# Fitting a minibinder to a charged helix and its neighboring loops

A surface covered in charged and polar groups is hard to bind, because water already satisfies those groups and a binder has to offer something better. That is the problem at this site on a Type 1 periplasmic binding fold superfamily protein from Cytophagales, where a short helical stretch lies beside several loops. The binder is a helical minibinder of 64 residues.

Target sequence: MFTKRLFLPLLAVALLTGACNRDEENVAPDEDNERITTVTLRLTNKANAGETVTAVLDGLAADGSQPGTLAASLILKPNAAYSMRIELADKSKTPAADITAYIKDEANEHLLVYRPSAGLNMTVTPNDRDTNPAPGPFPVGLTADVTTGAASSGKLNVVLRHQPGTKNGTATPGTSDLDVNFDVSIRQ

Starting binder: QPIEDMSIEELYRRIRQVQAQLKELKAAIREGDDEAIAARIAALREERDRLYDRFYELLDQQQQ

In silico complex, binder last:
């Protein structure tokens, strides 16, 4: 009895508390502060400020993934230069939450990664910076320079990485809060 | 100190301070009295944006 009682409470509390408290240790329901329902890309032709191109993905899954039926397209001119900004929102909130502002607040922990598909003549170069110490500051990606080459088509993959304490200017650390594709057509 | 007189290092430090204050206020917002906290968040975000504007301006002047 004594050894069973002493052994049982120690083992049960340590192991069962650890296992049973997984929901308690996952007590970050506001980790979905990075819940993103809506991604907007806005591009302005540097040679013609009146030319704007907008693509919107509205209705992303709770994990920031793109449902297979959700699509948006950018139609860009060949051999052109654009200024691009990304806007992120959570419309599941009332009023809708401005996730762009949240990412700016936590720029030292976030990185937007842009990956044009093979054969798409498009280059995206973030032009903003965080305030990480050396070897930073690093890019954030809320604004970028975009250049296009010859006519082509493909996808622009956009990933938001959350990299608390580990941001190093690469996509490797952390987890993804967003992973989506925009269709891109570069044509006259 | 006016923002236009700040060095790159001073801007860097102030931006990090503002980011830390924003993190604390966002954590506190679930406590109620959200109107006052929201007003403070908005003011800090405006200051951060002005600090970043000056920071980028100085980086452009010092590029390479």
């Amino acid at each position: 009895m004594f050894t069973k009682r002493l052994f049982l409470p120690l083992l049960a509390v340590a192991l069962l508390t650890g296992a049973c408290n997984r929901d308690e240790e996952n007590v970050a329901p506001d980790e979905d502060n990075e819940r993103i329902t809506t991604v907007t890309l806005r591009l302005t032709n540097k040679a013609n400020a009146g030319e704007t191109v907008t693509a919107v993905l509205d209705g992303l899954a709770a994990d920031g993934s793109q449902p297979g039926t959700l699509a948006a397209s950018l139609i860009l001119k060949p051999n052109a230069a654009y200024s691009m900004r990304i806007e992120l929102a959570d419309k599941s909130k009332t009023p809708a939450a401005d996730i762009t502002a949240y990412i700016k607040d936590e720029a030292n922990e976030h990185l937007l990664v842009y990956r044009p598909s093979a054969g798409l003549n498009m280059t995206v170069t973030p032009n903003d910076r965080d305030t990480n110490p050396a070897p930073g500051p690093f890019p954030v990606g809320l604004t970028a320079d975009v250049t296009t080459g010859a006519a082509s088509s493909g996808k622009l993959n956009v990933v938001l990485r959350h990299q608390p304490g580990t941001k190093n200017g690469t996509a490797t650390p952390g987890t993804s809060d967003l992973d989506v594709n925009f269709d891109v057509s570069i044509r006259q | 100190q006016p923002i236009e007189d700040m060095s790159i290092e001073e801007l860097y430090r102030r931006i990090r301070q503002v980011q830390a204050q924003l993190k604390e206020l966002k954590a506190a917002i679930r406590e109620g009295d959200d109107e006052a906290i929201a007003a403070r968040i908005a003011a800090l975000r405006e200051e951060r944006d002005r600090l970043y504007d000056r920071f980028y301006e100085l980086l452009d002047q010092q590029q390479q």

Every structure and every verdict on binding here comes from computation, with no experiment behind it. Each variant makes its changes to the working design, meaning the best binder so far, and is compared with it.

## 1. Y12A/Q19N

On the binder's first helix, Y12 rests against the target's T131 and N132 and hydrogen bonds to their backbone, while Q19 hydrogen bonds to T131. Does predicted binding rise after Y12A/Q19N?

No, it falls, and the variant has no reliable pose. Removing a ring and shortening an amide side chain may both loosen the hold on this loop, but their effects cannot be separated.

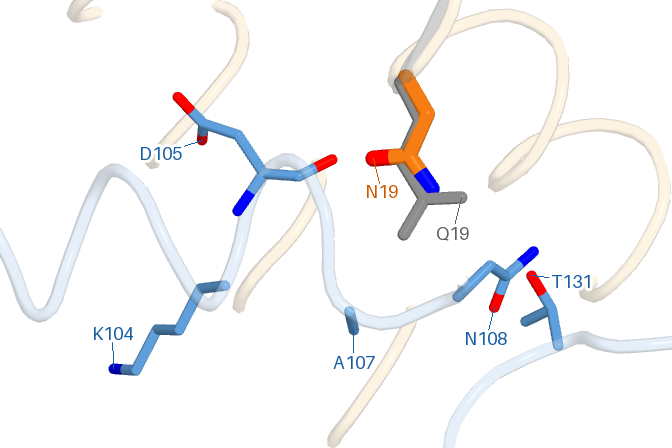
Q19N overlaid on the earlier pose near the target's N108 and T131, with the old side chain gray, the new one orange and target residues blue. These views use one predicted model apiece and draw its polar contacts as dashes; only those that persist from model to model count as bonds in the text.

## 2. Q19R

Is it true that Q19R alone, replacing the binder's hydrogen bond partner for the target's T131, would leave binding unaffected?

No, predicted binding would drop sharply, and the binder's placement becomes uncertain. Arginine can donate hydrogen bonds, but it is longer than glutamine and charged, so it may fit this space poorly.

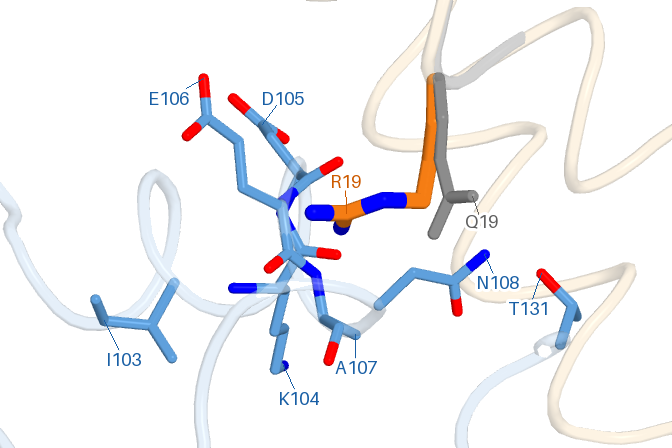
Q19R overlaid on the earlier pose, near the target's K104, N108 and T131.

## 3. K23R

The binder's K23, on the first helix, forms a salt bridge with the target's E109. How does K23R rate as a change to binding?

Neutral, most likely. R23 only grazes the target's E106, and the bridge to E109 is gone. Keeping a positive charge near these acids may matter more than that particular pairing. The starting binder remains the working design.

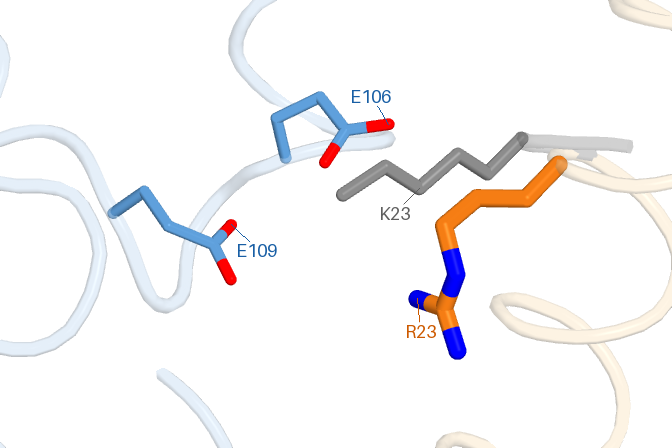
K23R beside the target's E106 and E109.

## 4. R45I/Y52T

On the binder's second helix, R45 lies against the target's A101 and pairs with D105, while Y52 rests on T131. Does modelled binding improve after R45I/Y52T?

No, it falls steeply, leaving no dependable pose. The changes remove a charge and an aromatic ring, and both introduce beta-branched residues, which helices tend to disfavor. Any of these could contribute.

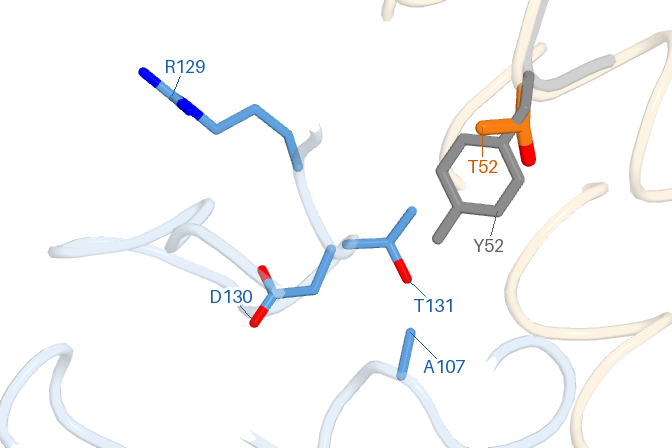
Y52T overlaid on the earlier pose, near the target's R129, D130 and T131.

## 5. I15H/R48Y

The binder's I15, on the first helix, touches the target's T131. R48, on the second, lies along the target's K104 and forms a salt bridge with D105. Would I15H/R48Y leave binding as it is?

No, binding is expected to drop, and no convincing arrangement emerges. Histidine may be too polar for isoleucine's place, or tyrosine too bulky for arginine's, but the pair does not reveal which change is responsible.

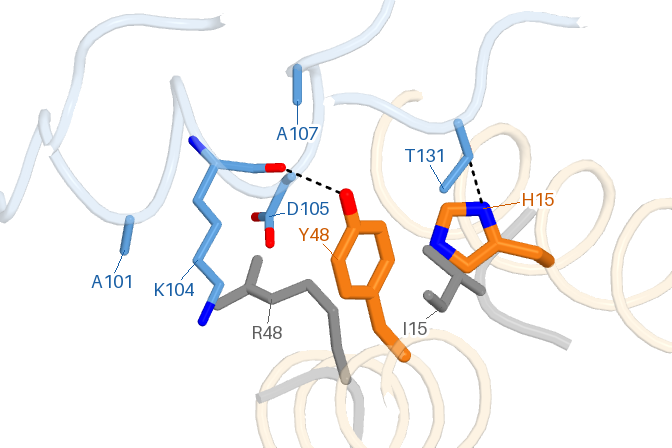
I15H/R48Y with the target's K104, D105 and T131.

## 6. R48K/Y52F

The binder's R48 meets the target's K104 and D105, and Y52 meets T131. What is the verdict on R48K/Y52F, which keeps the charge of one and the ring of the other?

Very harmful, most likely, with the pose left unresolved. Arginine's broad tip or tyrosine's hydroxyl could matter, though Y52 shows no hydrogen bond to the target. The known contacts do not explain so large a loss.

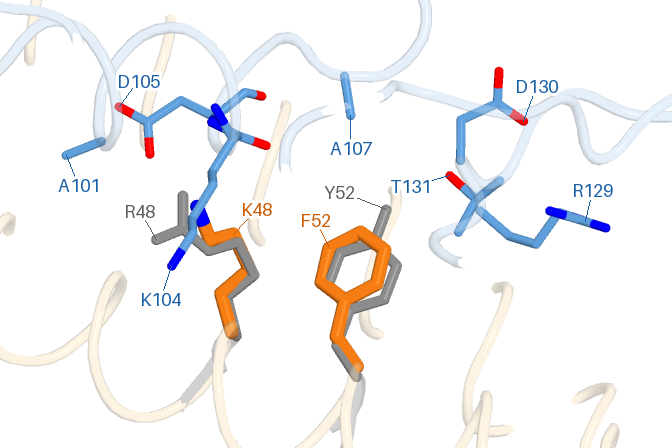
R48K/Y52F overlaid on the earlier pose, near the target's K104, D105 and T131.

## 7. Y56L

The binder's Y56, on the second helix, leans on the target's D128 and R129 and hydrogen bonds to the backbone of R129. Is predicted binding stronger after Y56L?

Yes, it rises. L56 still touches both residues without the hydrogen bond, the pose shifts, and the binder's L59 comes to rest on R129. A smaller nonpolar side chain probably lets the helix settle better against the loop. Y56L enters the working design.

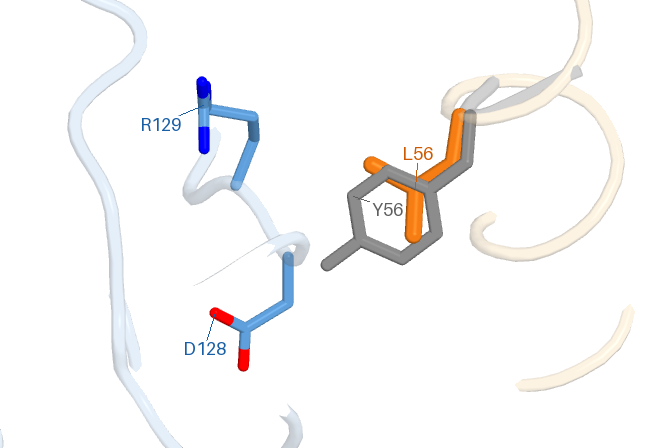
Y56L beside the target's D128 and R129, with the old binder overlaid on the new pose.

## 8. K23D

In the working design, the binder's K23 makes only glancing contact with the target's E106. Is binding therefore indifferent to K23D?

No, predicted binding would drop heavily, and the pose becomes unreliable. Aspartate puts a negative charge near the target's E106 and E109, so repulsion is a likely cause. Charge can act even where there is little direct contact.

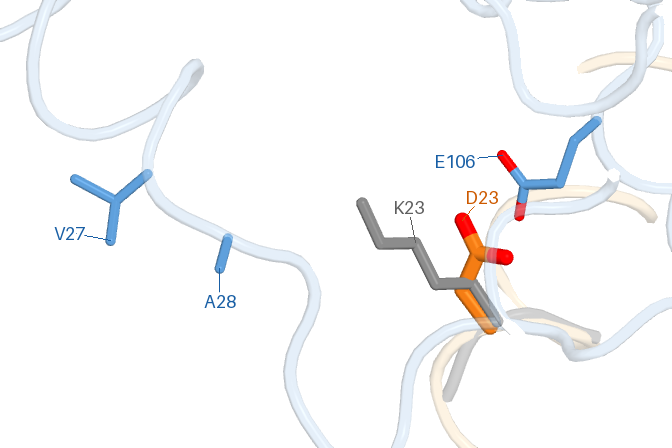
K23D with the target's V27, A28 and E106.

## 9. E24Y

The binder's E24, on the first helix, has no lasting contact with the target. How should E24Y be rated?

Neutral for binding, most likely. Y24 finds no stable partner either, so the added ring presumably has nothing to grip. The change is not kept.

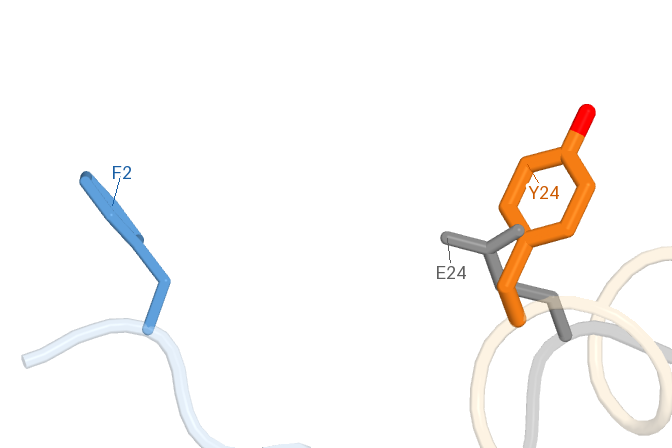
E24Y with the target's F2.

## 10. F55W

The binder's F55, on the second helix, sits against the target's T131. Does computed binding increase after F55W?

Yes, it increases. As the pose adjusts, W55 spreads across the target's R129, D130, T131 and P137, while the binder's L59 loses touch with R129. The larger ring system probably covers more of the loop, whose proline and side-chain carbons offer nonpolar surface despite the charges. F55W joins Y56L in the working design.

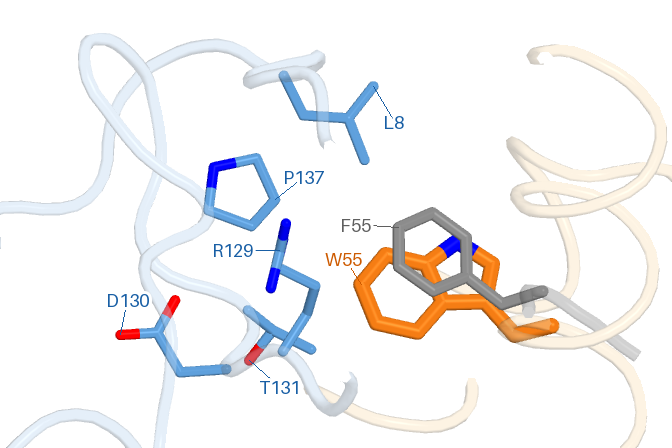
F55W with the target's R129, D130, T131 and P137.

## 11. D49E

The binder's D49, on the second helix, forms a salt bridge with the target's K104. Is it true that D49E, with the same charge, would make no difference?

No, binding is predicted to drop. E49 keeps the bridge and also lies against K104, but the binder's L56 loses contact with the target's D128. The extra methylene may disturb the fit farther along the helix, so the working design retains aspartate.

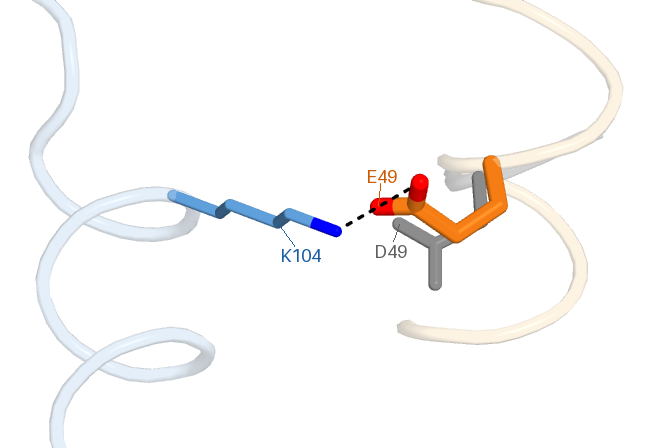
D49E beside the target's K104.

## 12. R48L

The binder's R48 runs alongside the target's K104 and pairs with D105. How does R48L rate for binding?

Neutral, most likely. L48 still touches K104 but cannot form the salt bridge. The pose shifts, and the binder's Q19 gains a hydrogen bond to the backbone of K104 while Y52 leaves T131. These exchanges may cancel, suggesting that this bridge is dispensable here. The working design keeps R48.

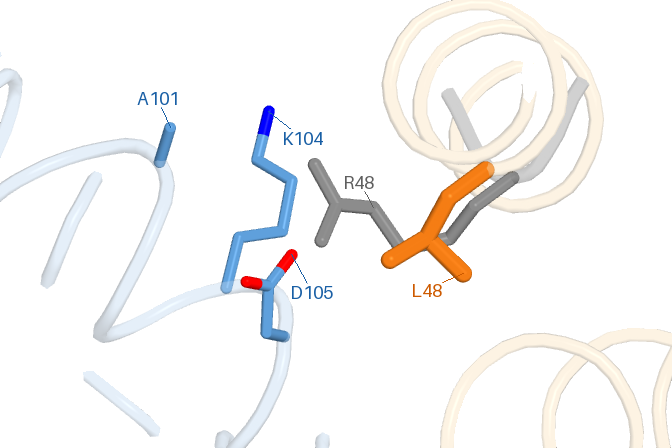
R48L with the target's A101, K104 and D105.

## 13. K23R/K26R

On the binder's first helix, K23 now has no consistent contact, while K26 rests on the target's Y102 and forms salt bridges with D105 and E106. Does predicted binding rise after K23R/K26R?

Yes, it rises. R23 pairs with E106, and R26 keeps the lysine's contacts while also lying against E106. The shifted pose brings the binder's R48 near the like charge of the target's K104. Arginine's flat tip, rich in hydrogen bond donors, plausibly suits these clustered acids. K23R was neutral in an earlier setting and K26R is untested alone, so the credit belongs to the pair. Both enter the working design.

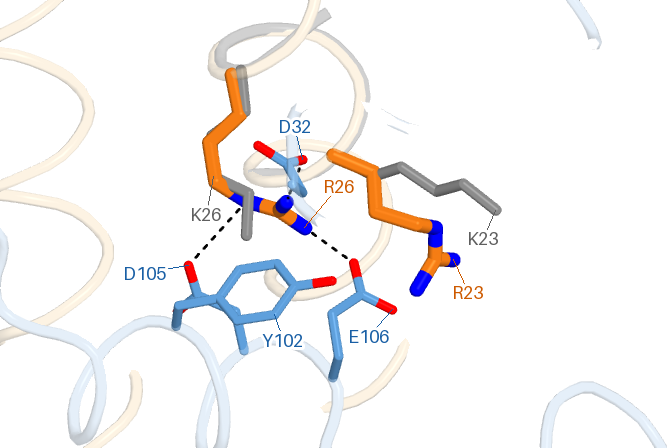
K23R/K26R with the target's Y102, D105 and E106, the old binder overlaid on the new pose.

## 14. Q19R

The binder's Q19 still hydrogen bonds to the target's T131, but the design around it has changed. Would Q19R leave binding unaffected in this setting?

No, modelled binding would drop, though less severely than before. R19 hydrogen bonds to the target's N108 and T131, while the binder's Y52 moves from T131 to R129 and R48 no longer crowds K104's charge. An added hydrogen bond apparently cannot pay for accommodating the longer side chain. Glutamine stays.

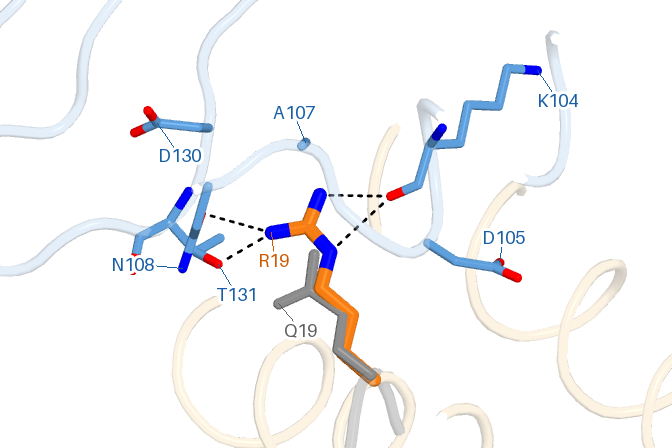
Q19R with the target's K104, N108 and T131.

## 15. L56N

The binder's L56 rests on the target's R129. What is the verdict on L56N?

Strongly harmful to binding, most likely, and no trustworthy pose results. Asparagine is close to leucine in size but polar and less comfortable in a helix. Since tyrosine and leucine both support a pose, this position seems to need nonpolar surface against R129.

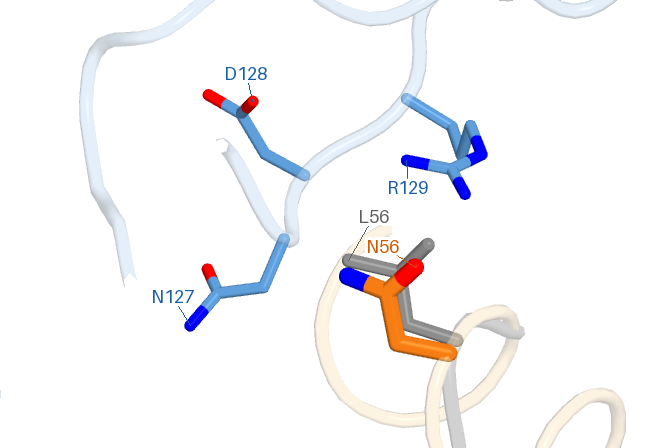
L56N overlaid on the earlier pose, near the target's N127, D128 and R129.

## 16. E31R

The binder's own E31, on the first helix, makes no persistent contact with the target. Does predicted binding go up after E31R?

No, it falls a long way. R31 also lacks a lasting partner, yet the pose moves and the binder's R48 gains a hydrogen bond to the backbone of the target's A101. These contacts leave the loss unexplained.

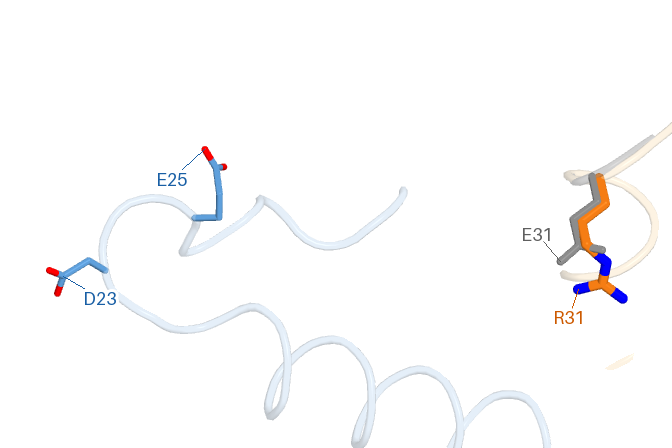
The binder's E31R with the target's D23 and E25.

## 17. R45Q

The binder's R45 lies on the target's A101 and forms a salt bridge with D105. Could R45Q replace it without affecting binding?

No, binding is expected to drop sharply. Q45 hydrogen bonds to D105 but loses the A101 contact, and the binder's R26 loses both its packing and its salt bridge with the target's E106. Arginine's charge and reach probably help hold the surrounding network together, which would also fit the loss with R45I/Y52T.

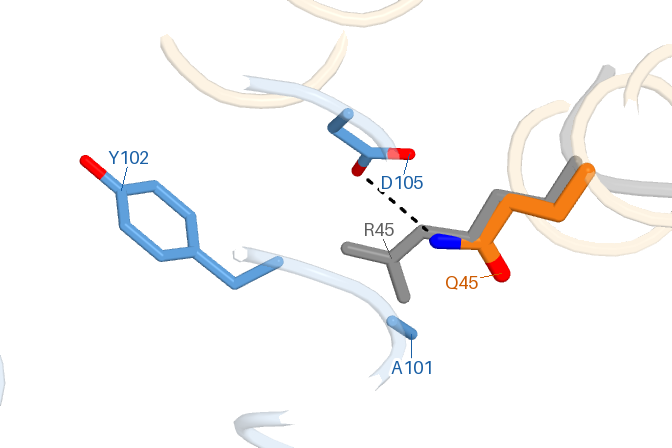
R45Q with the target's A101, Y102 and D105.

## 18. L59Y

The binder's L59, on the second helix, no longer holds a steady contact with the target. How does L59Y rate for binding?

Neutral, most likely. Y59 reaches the target's R129 and P137, but the binder's Y52 trades T131 for R129, D49 loses its bridge to K104, and R48 eases away from that lysine's charge. Gains and losses seem to balance, and the change is not kept.

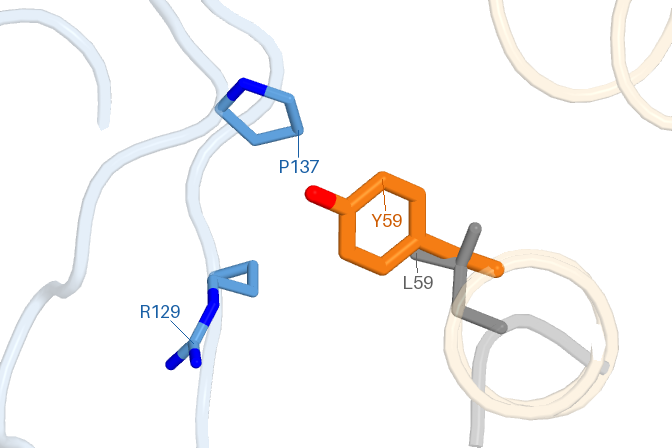
L59Y beside the target's R129 and P137.

## The resulting design

The best design overall carries K23R/K26R/F55W/Y56L. Its predicted binding is far better than the starting binder's, and its interface is modelled with confidence.

Final binder: QPIEDMSIEELYRRIRQVQAQLRELRAAIREGDDEAIAARIAALREERDRLYDRWLELLDQQQQ

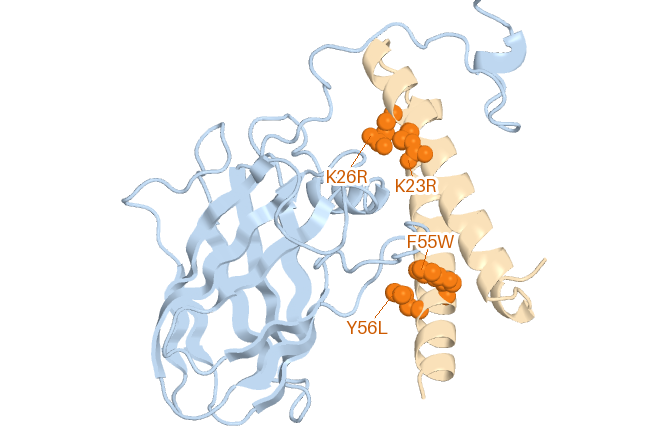
The whole final complex, with the target pale blue, the binder pale orange and the side chains that differ from the start as orange spheres.

## What does this target want from a binder?

Around the target's D105 and E106, the predictions favor long, positively charged side chains: arginine at binder positions 23, 26 and 45. The short acid D49 suits the target's K104. Binder position 48 also lies against that lysine and accepts either arginine or leucine.

On the target's loop around T131, the predictions favor nonpolar coverage, with tryptophan at binder position 55 and leucine at 56. The binder's Y12, I15, R16, Q19 and Y52 gather around T131, combining packing with hydrogen bonds. Of these, only Q19 is changed alone, and it does better than arginine, so the individual worth of the others is uncertain.

In the binder, the predictions argue against an acid at 23, glutamine at 45, a longer acid at 49, a small polar residue at 56 and arginine at 19 or 31. Tyrosine at 24 or 59 brings no expected gain. A new contact appears useful only when the rest of the interface can accommodate it.